The nanobody covered a patch of strands and neighbouring loops on copper resistance protein C from a Gammaproteobacteria bacterium, a surface that mixes hydrophobic and charged side chains. All structures were computed, and every effect described here reflects how a modelled interface was rated, with nothing measured.

Target sequence: MNLTKMIKACSCMLIFSSVMLVQAHTALKESTPGDGITIKVAPSHIDLVFNGPVRLIKLDLKAPDHEMPTSFQVQIDPTSNYRVETPNMHPGKFTVEWAAIGADGHTVTNAFSFTVDPNVTGD

Starting nanobody sequence: QVQLVESGGGLVQPRGSLRLSCAASGFTSGIIFMSWYRQAPGKEREMVSTILVSNGATNYSDSVKGRFTISRDNAKNTVYLHMNSLKPEDTAVYYCNALTLSSNPWGQGTQVTVSS

Computed backbone of the complex, before any changes:
């Protein structure tokens, strides 16, 4: 059972208890592409949306056997929304590893993955 | 092995000036940001100023903008906080912070007291 299914199944009780006390720190609210999805067409960019202003300090796009270049550059001003341009991506599984520092000075490091699959055969 | 050493704190009169220093040593990864934070008694630690090491860009909290200046010695991993027009509400322990991809160490702090 993944975290998303647990949240949906117990939304009334878990939302009430989890919101109150613990998690005022940096969290990735959503990404495009989303974590764990399969898409037909390679994206031209990656979007990250955080639950508040952060400074993104790392964004690495990895194919299975190598790291791919992106337009990512560290910026001084915090924001909740980041768009990073990506290179041409052949079909396969990709991992985005990221790190950010929130307004409270704490760092968060995490990753998500997505798959590019034209639905017939990989090229 | 990683060290951040603050110095330059002290007692100063209102409208006075101080210069804080933070010497960084022992870093094996590139420093991304160097920052000053402060914490007054009974308050949460707050950001004062940050410098992006790669290009020298700076950011300031609204409470210090126009009065404080952060600068960095590019030959050494040393940052300064030039504090002018000091007010009693600037009284706090000032902390140096450095951020790399692998670490986020803090200094021990230096006390700044602005007499009322």
């Amino acid at each position: 059972m993944n975290l998303t299914k647990m949240i949906k199944a117990c939304s009334c009780m878990l939302i009430f208890s989890s919101v109150m006390l613990v998690q005022a720190h940096t969290a990735l609210k959503e990404s495009t592409p989303g974590d764990g999805i399969t898409i037909k067409v390679a994206p031209s960019h990656i979007d990250l949306v955080f639950n508040g202003p952060v400074r993104l300090i790392k964004l690495d796009l990895k194919a299975p056997d190598h790291e791919m270049p992106t337009s990512f550059q560290v910026q001084i001003d915090p924001t909740s929304n980041y768009r990073v341009e990506t290179p041409n991506m052949h079909p396969g599984k990709f991992t985005v590893e990221w790190a950010a520092i929130g307004a409270d000075g704490h760092t968060v490091t995490n990753a998500f993955s997505f798959t590019v699959d034209p639905n017939v055969t990989g090229d | 092995q990683v060290q951040l050493v603050e110095s330059g704190g002290g007692l100063v009169q209102p409208r006075g000036s101080l210069r804080l220093s933070c010497a960084a040593s022992g870093f094996t990864s590139g420093i991304i940001f160097m920052s000053w934070y402060r914490q007054a008694p009974g308050k949460e630690r707050e950001m004062v100023s940050t410098i992006l090491v790669s290009n020298g860009a700076t950011n300031y909290s609204d409470s210090v903008k126009g009065r404080f200046t952060i600068s960095r010695d590019n030959a050494k991993n040393t940052v300064y906080l030039h504090m002018n027009s000091l007010k009693p509400e600037d009284t706090a322990v000032y902390y140096c912070n450095a951020l790399t991809l692998s670490s986020n160490p803090w200094g021990q702090g230096t006390q700044v007291t602005v007499s009322s």

Residues are numbered sequentially along each chain, without an antibody numbering scheme. On the target, the strands contributed Arg55, Ile57, Lys58, Ile101, Gly105 and Thr107, and a loop contributed Val74 to Asp77. All substitutions were made in the nanobody, each variant being built on and compared with the best design so far.

The first variant changed Thr50 to Met and Ala57 to Phe in CDR2, where both original residues lay against target Ile76. Predicted binding was much weaker, and no reliable complex emerged. Two larger side chains may have crowded Ile76, although their effects could not be separated.

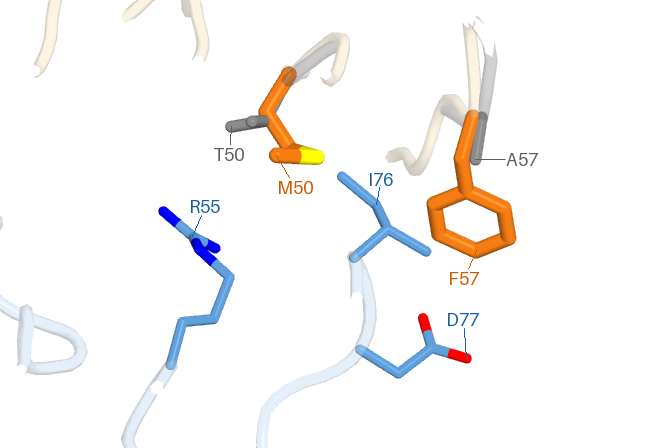
Thr50 to Met and Ala57 to Phe, overlaid on the earlier pose near target Ile76, with old side chains gray, new ones orange and target residues blue. These views use one predicted model apiece and draw its polar contacts as dashes; the discussion ignores those that don't recur across predictions.

In CDR3, Leu99 and Leu101 were both changed to Tyr. The former had touched target Ile57 and Ile101, the latter target Ile57 and Lys58. This variant was expected to be a far weaker binder and could not be placed with confidence. Rigid aromatic rings probably fitted poorly against these strands, so the starting design was retained.

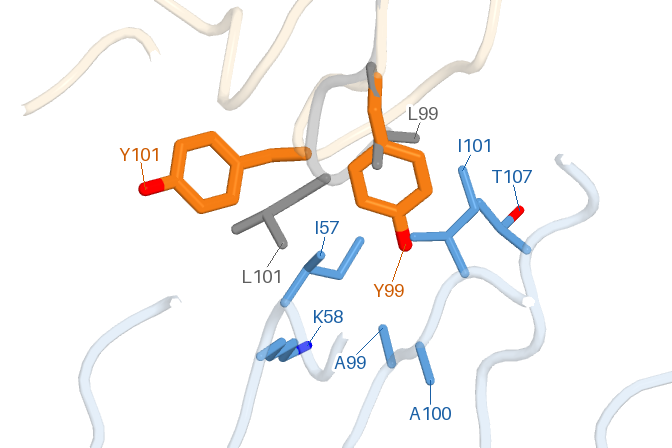
Leu99 to Tyr and Leu101 to Tyr, overlaid on the earlier pose near target Ile57, Lys58 and Ile101.

Ser35 in CDR1, which had no stable contact, was changed to Asp, while Thr100 in CDR3, which grazed target Ile57, became Glu. The pair was expected to enhance affinity and was carried forward. Asp35 formed a salt bridge with target Arg55, whereas Glu100 found no lasting partner. Nanobody Tyr37 and Asn104 gained hydrogen bonds to target Arg55 and Thr107, respectively, and Phe33 reached target Ile101. Pairing the arginine's positive charge is the likeliest explanation, though Asp35 was not tested alone.

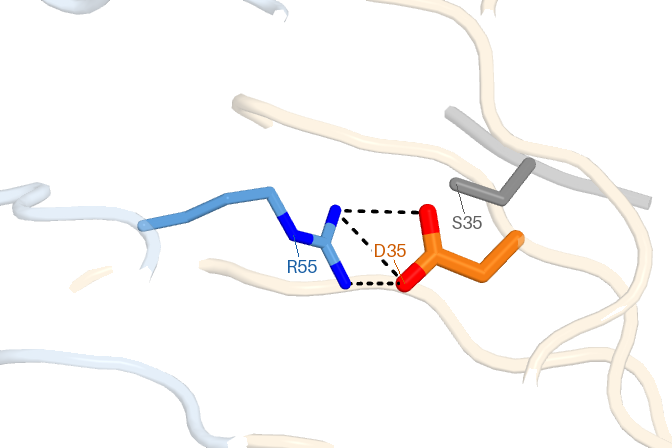
Ser35 to Asp beside target Arg55.

Leu52 to Met was combined with Ala57 to Ile. Leu52 had rested on target Val74 and Ile76, and Ala57 on Ile76. Predicted binding was weaker. Met52 kept those contacts and added target Gln75, and the new isoleucine still met Ile76, but nanobody Leu101 lost contact with target Ile57. Extra bulk in CDR2 may have shifted the nanobody at the expense of CDR3 packing.

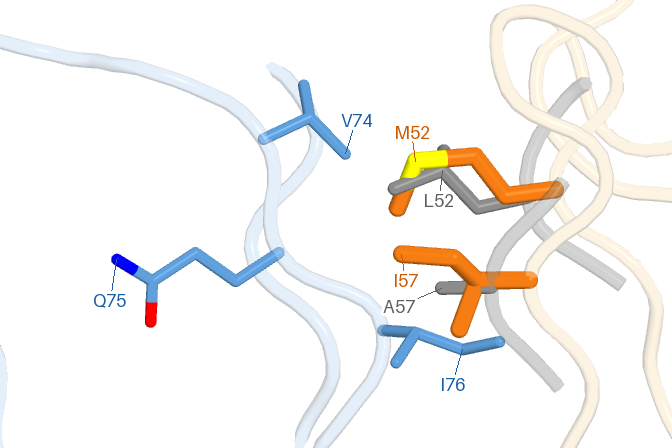
Leu52 to Met and Ala57 to Ile beside target Val74, Gln75 and Ile76.

The same residues facing target Val74 and Ile76 were then changed differently, Leu52 to Tyr and Ala57 to Ile. Expected affinity fell sharply, and the binding mode became uncertain. Only position 52 differed from the preceding variant, which suggests that this loop accommodated a rigid ring less readily than a flexible methionine.

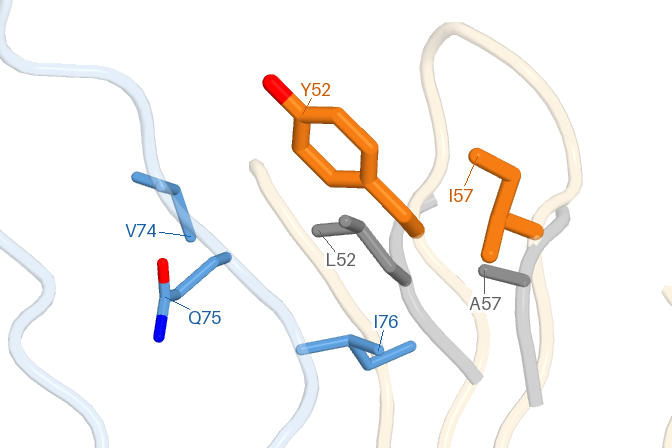
Leu52 to Tyr and Ala57 to Ile beside target Val74, Gln75 and Ile76.

Ile51 to Phe and Thr58 to Ile altered CDR2 residues that only brushed target Ile76. The result was expected to be a stronger binder and became the best design so far. Both new side chains remained peripheral. However, nanobody Leu52 gained contact with target Gln75, and Thr50 exchanged a hydrogen bond to target Arg55 for packing against it. The benefit may have come indirectly, through the shape of CDR2.

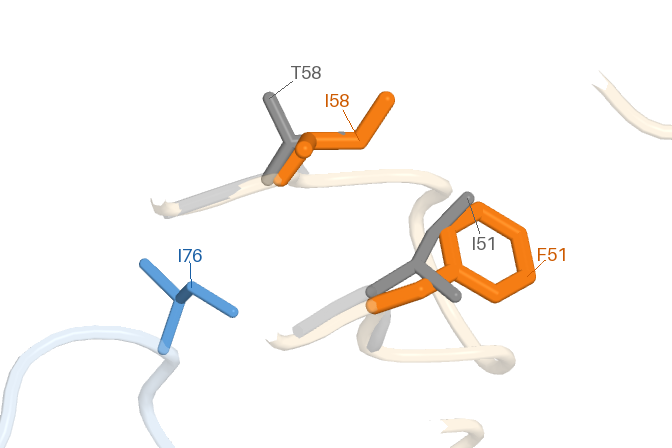
Ile51 to Phe and Thr58 to Ile near target Ile76.

In CDR1, Ile32 was changed to Trp and Asp35 to Gln. Ile32 had contacted target Val74, and Asp35 had paired with target Arg55. These substitutions were expected to reduce affinity greatly and yielded no dependable structure. Neutral glutamine cannot form a salt bridge, and tryptophan may have been too large; either could account for the loss.

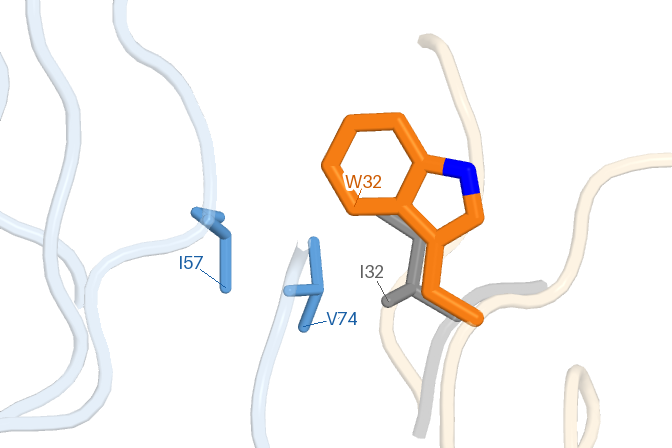
Ile32 to Trp, overlaid on the earlier pose near target Ile57 and Val74.

Phe33 to Tyr was paired with Leu52 to Val. Phe33 sat centrally among target Arg55, Ile57, Val74, Ile76 and Ile101, while Leu52 spanned target Val74 to Ile76. Binding was predicted to be much weaker, with no well-defined orientation. The added hydroxyl may have been ill suited to largely hydrophobic surroundings, and valine may have been too short.

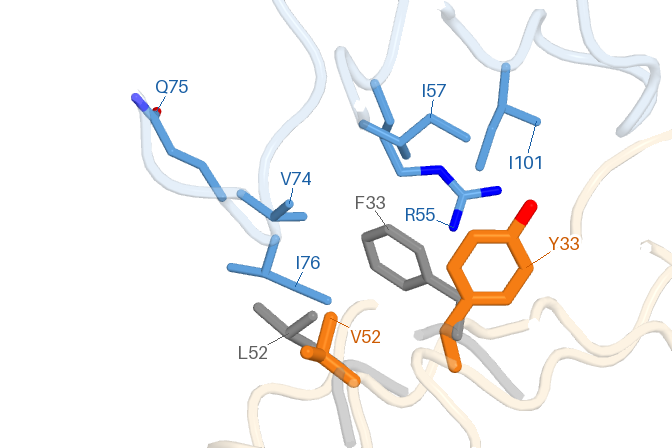
Phe33 to Tyr and Leu52 to Val, overlaid on the earlier pose near target Arg55, Ile57, Val74 and Ile76.

Phe51, at the fringe of target Ile76, was changed to Val, and Asn59, which touched Ile76 and hydrogen-bonded to target Asp77, was changed to Asp. Predicted binding was essentially unchanged, and the variant was not adopted. Val51 made no persistent contact, and Asp59 stayed on Ile76 but put a negative charge near Asp77. Nanobody Thr50 traded packing on target Arg55 for a hydrogen bond to it and contact with Ile76, perhaps offsetting the repulsion.

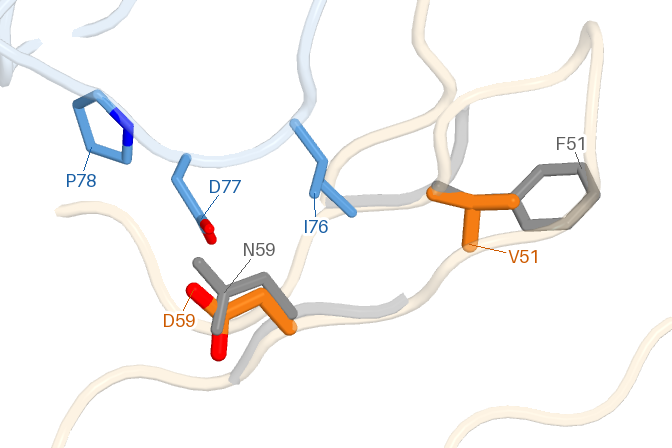
Asn59 to Asp and Phe51 to Val near target Ile76, Asp77 and Pro78.

Another variant changed Leu52 to Pro and Leu99 to Tyr, replacing the residues against target Val74 to Ile76 and target Ile57 and Ile101, respectively. A far weaker binder was predicted, without a trustworthy complex. Proline could have distorted CDR2, and tyrosine may again have been too bulky at position 99.

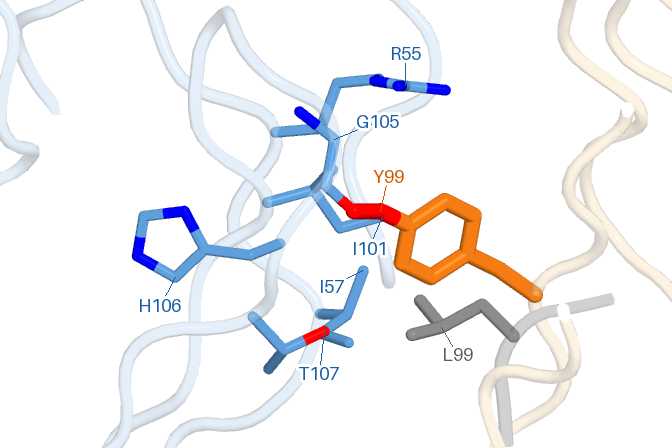
Leu99 to Tyr near target Arg55, Ile57 and Ile101.

Phe33 to Gln replaced the ring between the target's strands and its Val74 loop, and Ile58 to Met replaced a marginal contact with target Ile76. Modelled affinity dropped steeply, and the nanobody's placement was unresolved. Losing the central hydrophobic ring seems the more probable cause, since polar glutamine would cover that surface poorly.

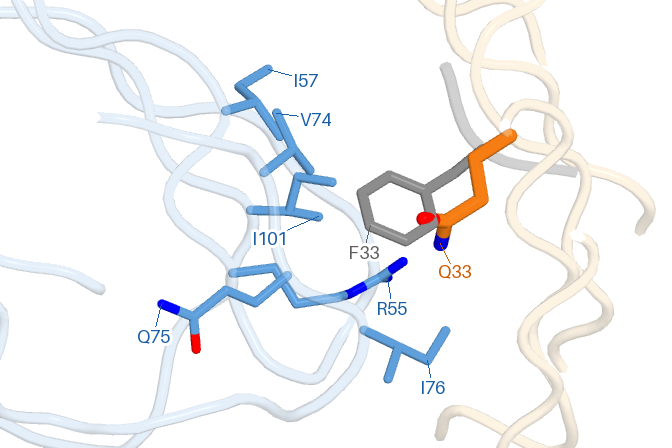
Phe33 to Gln, overlaid on the earlier pose near target Arg55, Ile57, Val74, Ile76 and Ile101.

Leu52 to Ala and Asn59 to Asp changed residues that together covered target Val74 to Asp77. They were expected to reduce affinity severely, and no convincing arrangement was found. Because Asp59 had been tolerated alongside Val51, the likelier cause was the loss of leucine's hydrophobic reach.

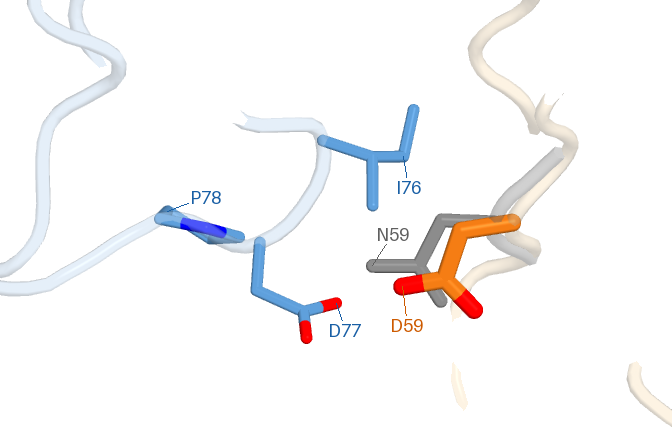
Asn59 to Asp, overlaid on the earlier pose near target Ile76, Asp77 and Pro78.

Ala57, against target Ile76, was changed to Ser, and Asn59, against target Ile76 and Asp77, to Phe. Predicted binding was weaker. Ser57 still touched Ile76, and Phe59 spread across target Ile76, Asp77 and Pro78. Nanobody Met47 and Thr50 gained hydrogen bonds to target Ala103 and Arg55, respectively, but Leu101 left target Lys58. The added contacts apparently did not compensate for that loss and for the missing hydrogen bond to Asp77.

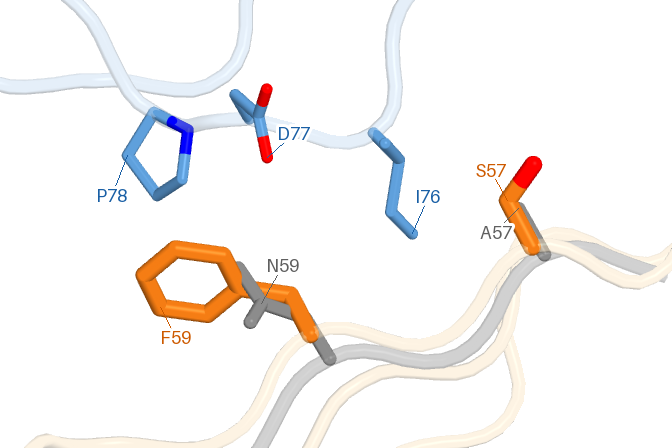
Asn59 to Phe and Ala57 to Ser near target Ile76, Asp77 and Pro78.

In CDR3, Leu99 to Ala shortened the residue on target Ile57 and Ile101, and Glu100 to Ser replaced one with no regular partner. Stronger binding was predicted, making this the best design so far. Ala99 retained only Ile101, and Ser100 lightly touched Ile57. Nanobody Ile32 now reached target Ile57, Asn59 hydrogen-bonded to the target Ile76 backbone, and Asn104 packed against target Thr107. Smaller side chains may have let the surfaces settle together, consistent with the Tyr99 variants, although neither substitution was isolated.

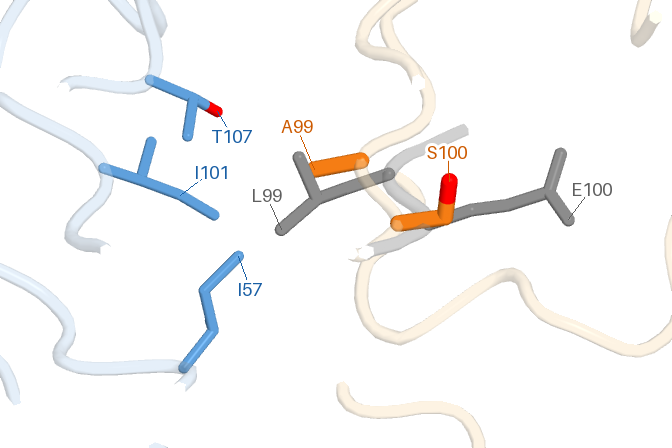
Leu99 to Ala and Glu100 to Ser near target Ile57, Ile101 and Thr107.

Asn97 to Tyr was combined with Asn104 to Asp. Asn97 had skimmed target Gly105, while Asn104 hydrogen-bonded to the Gly105 backbone and to target Thr107. The variant was expected to be a weaker binder. Tyr97 bonded to both, but Asp104 kept only its Thr107 hydrogen bond. Unlike an amide, a carboxylate cannot donate hydrogen bonds, and the tyrosine apparently did not make up for the lost interactions.

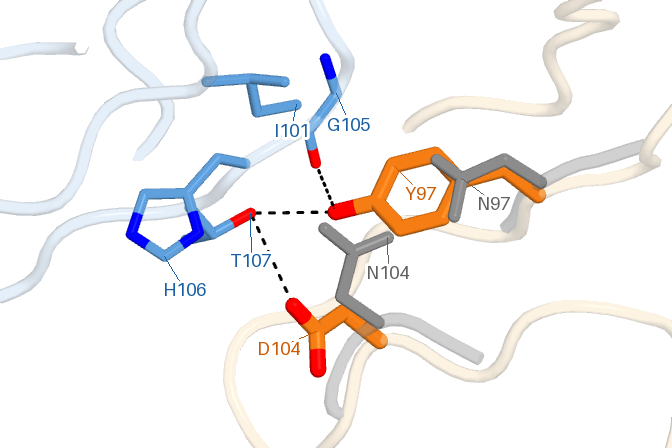
Asn104 to Asp and Asn97 to Tyr near target Gly105 and Thr107.

Leu52, on target Val74 to Ile76, and Ser100, at the edge of target Ile57, were both changed to Ile. Predicted binding was far weaker. Both kept their contacts, but nanobody Phe33 lost target Ile76, and Asn59 and Asn104 lost their hydrogen bonds to the target backbone. Branching close to the main chain may have displaced the nanobody's loops.

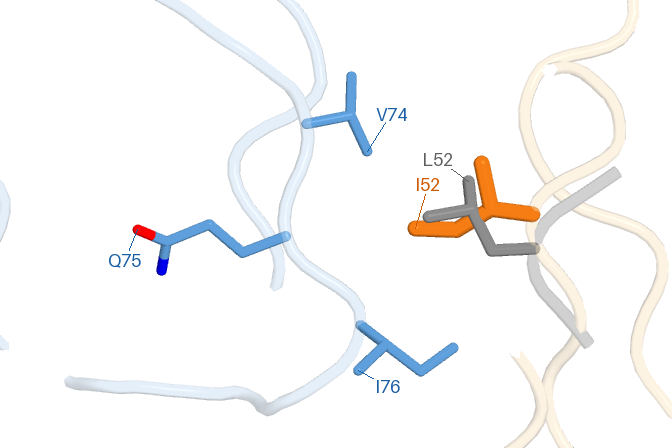
Leu52 to Ile beside target Val74, Gln75 and Ile76.

The best design overall carried Ser35 to Asp, Ile51 to Phe, Thr58 to Ile, Leu99 to Ala and Thr100 to Ser. Its interface was modelled confidently, and its predicted binding was much stronger than that of the starting nanobody.

Final nanobody sequence: QVQLVESGGGLVQPRGSLRLSCAASGFTSGIIFMDWYRQAPGKEREMVSTFLVSNGAINYSDSVKGRFTISRDNAKNTVYLHMNSLKPEDTAVYYCNAASLSSNPWGQGTQVTVSS

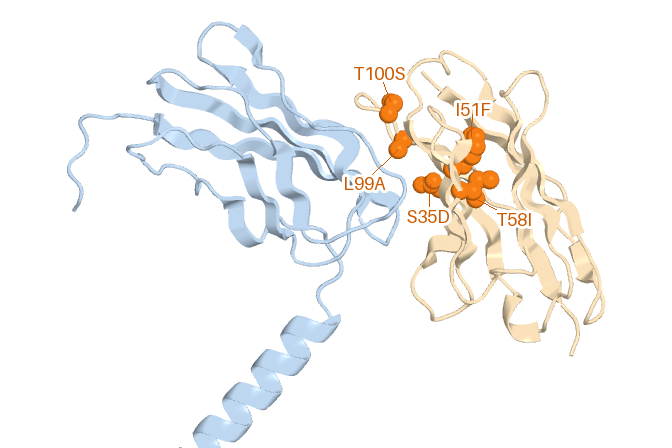
The final complex, with the target pale blue, the nanobody pale orange and side chains that differ from the start shown as orange spheres.

For this target, the predictions favored a hydrophobic core with polar partners around it. Nanobody Phe33 bridged the strands and loop, while Ile32, Leu52, Ala57 and Leu101 covered target Ile57, Val74 and Ile76. Target Arg55 was best met by an acidic residue at position 35, supported by Tyr37. Asparagines at 59 and 104 supplied hydrogen bonds to target Ile76 and Asp77 and to Gly105 and Thr107, respectively. Small residues were favored at 99 and 100, while the gain seen with Phe51 and Ile58 appeared indirect. Since substitutions came in pairs, individual preferences remain inferences, but the predictions argued against replacing Leu52, adding polarity at 33, removing the charge at 35, or placing bulky side chains at 57 or 99.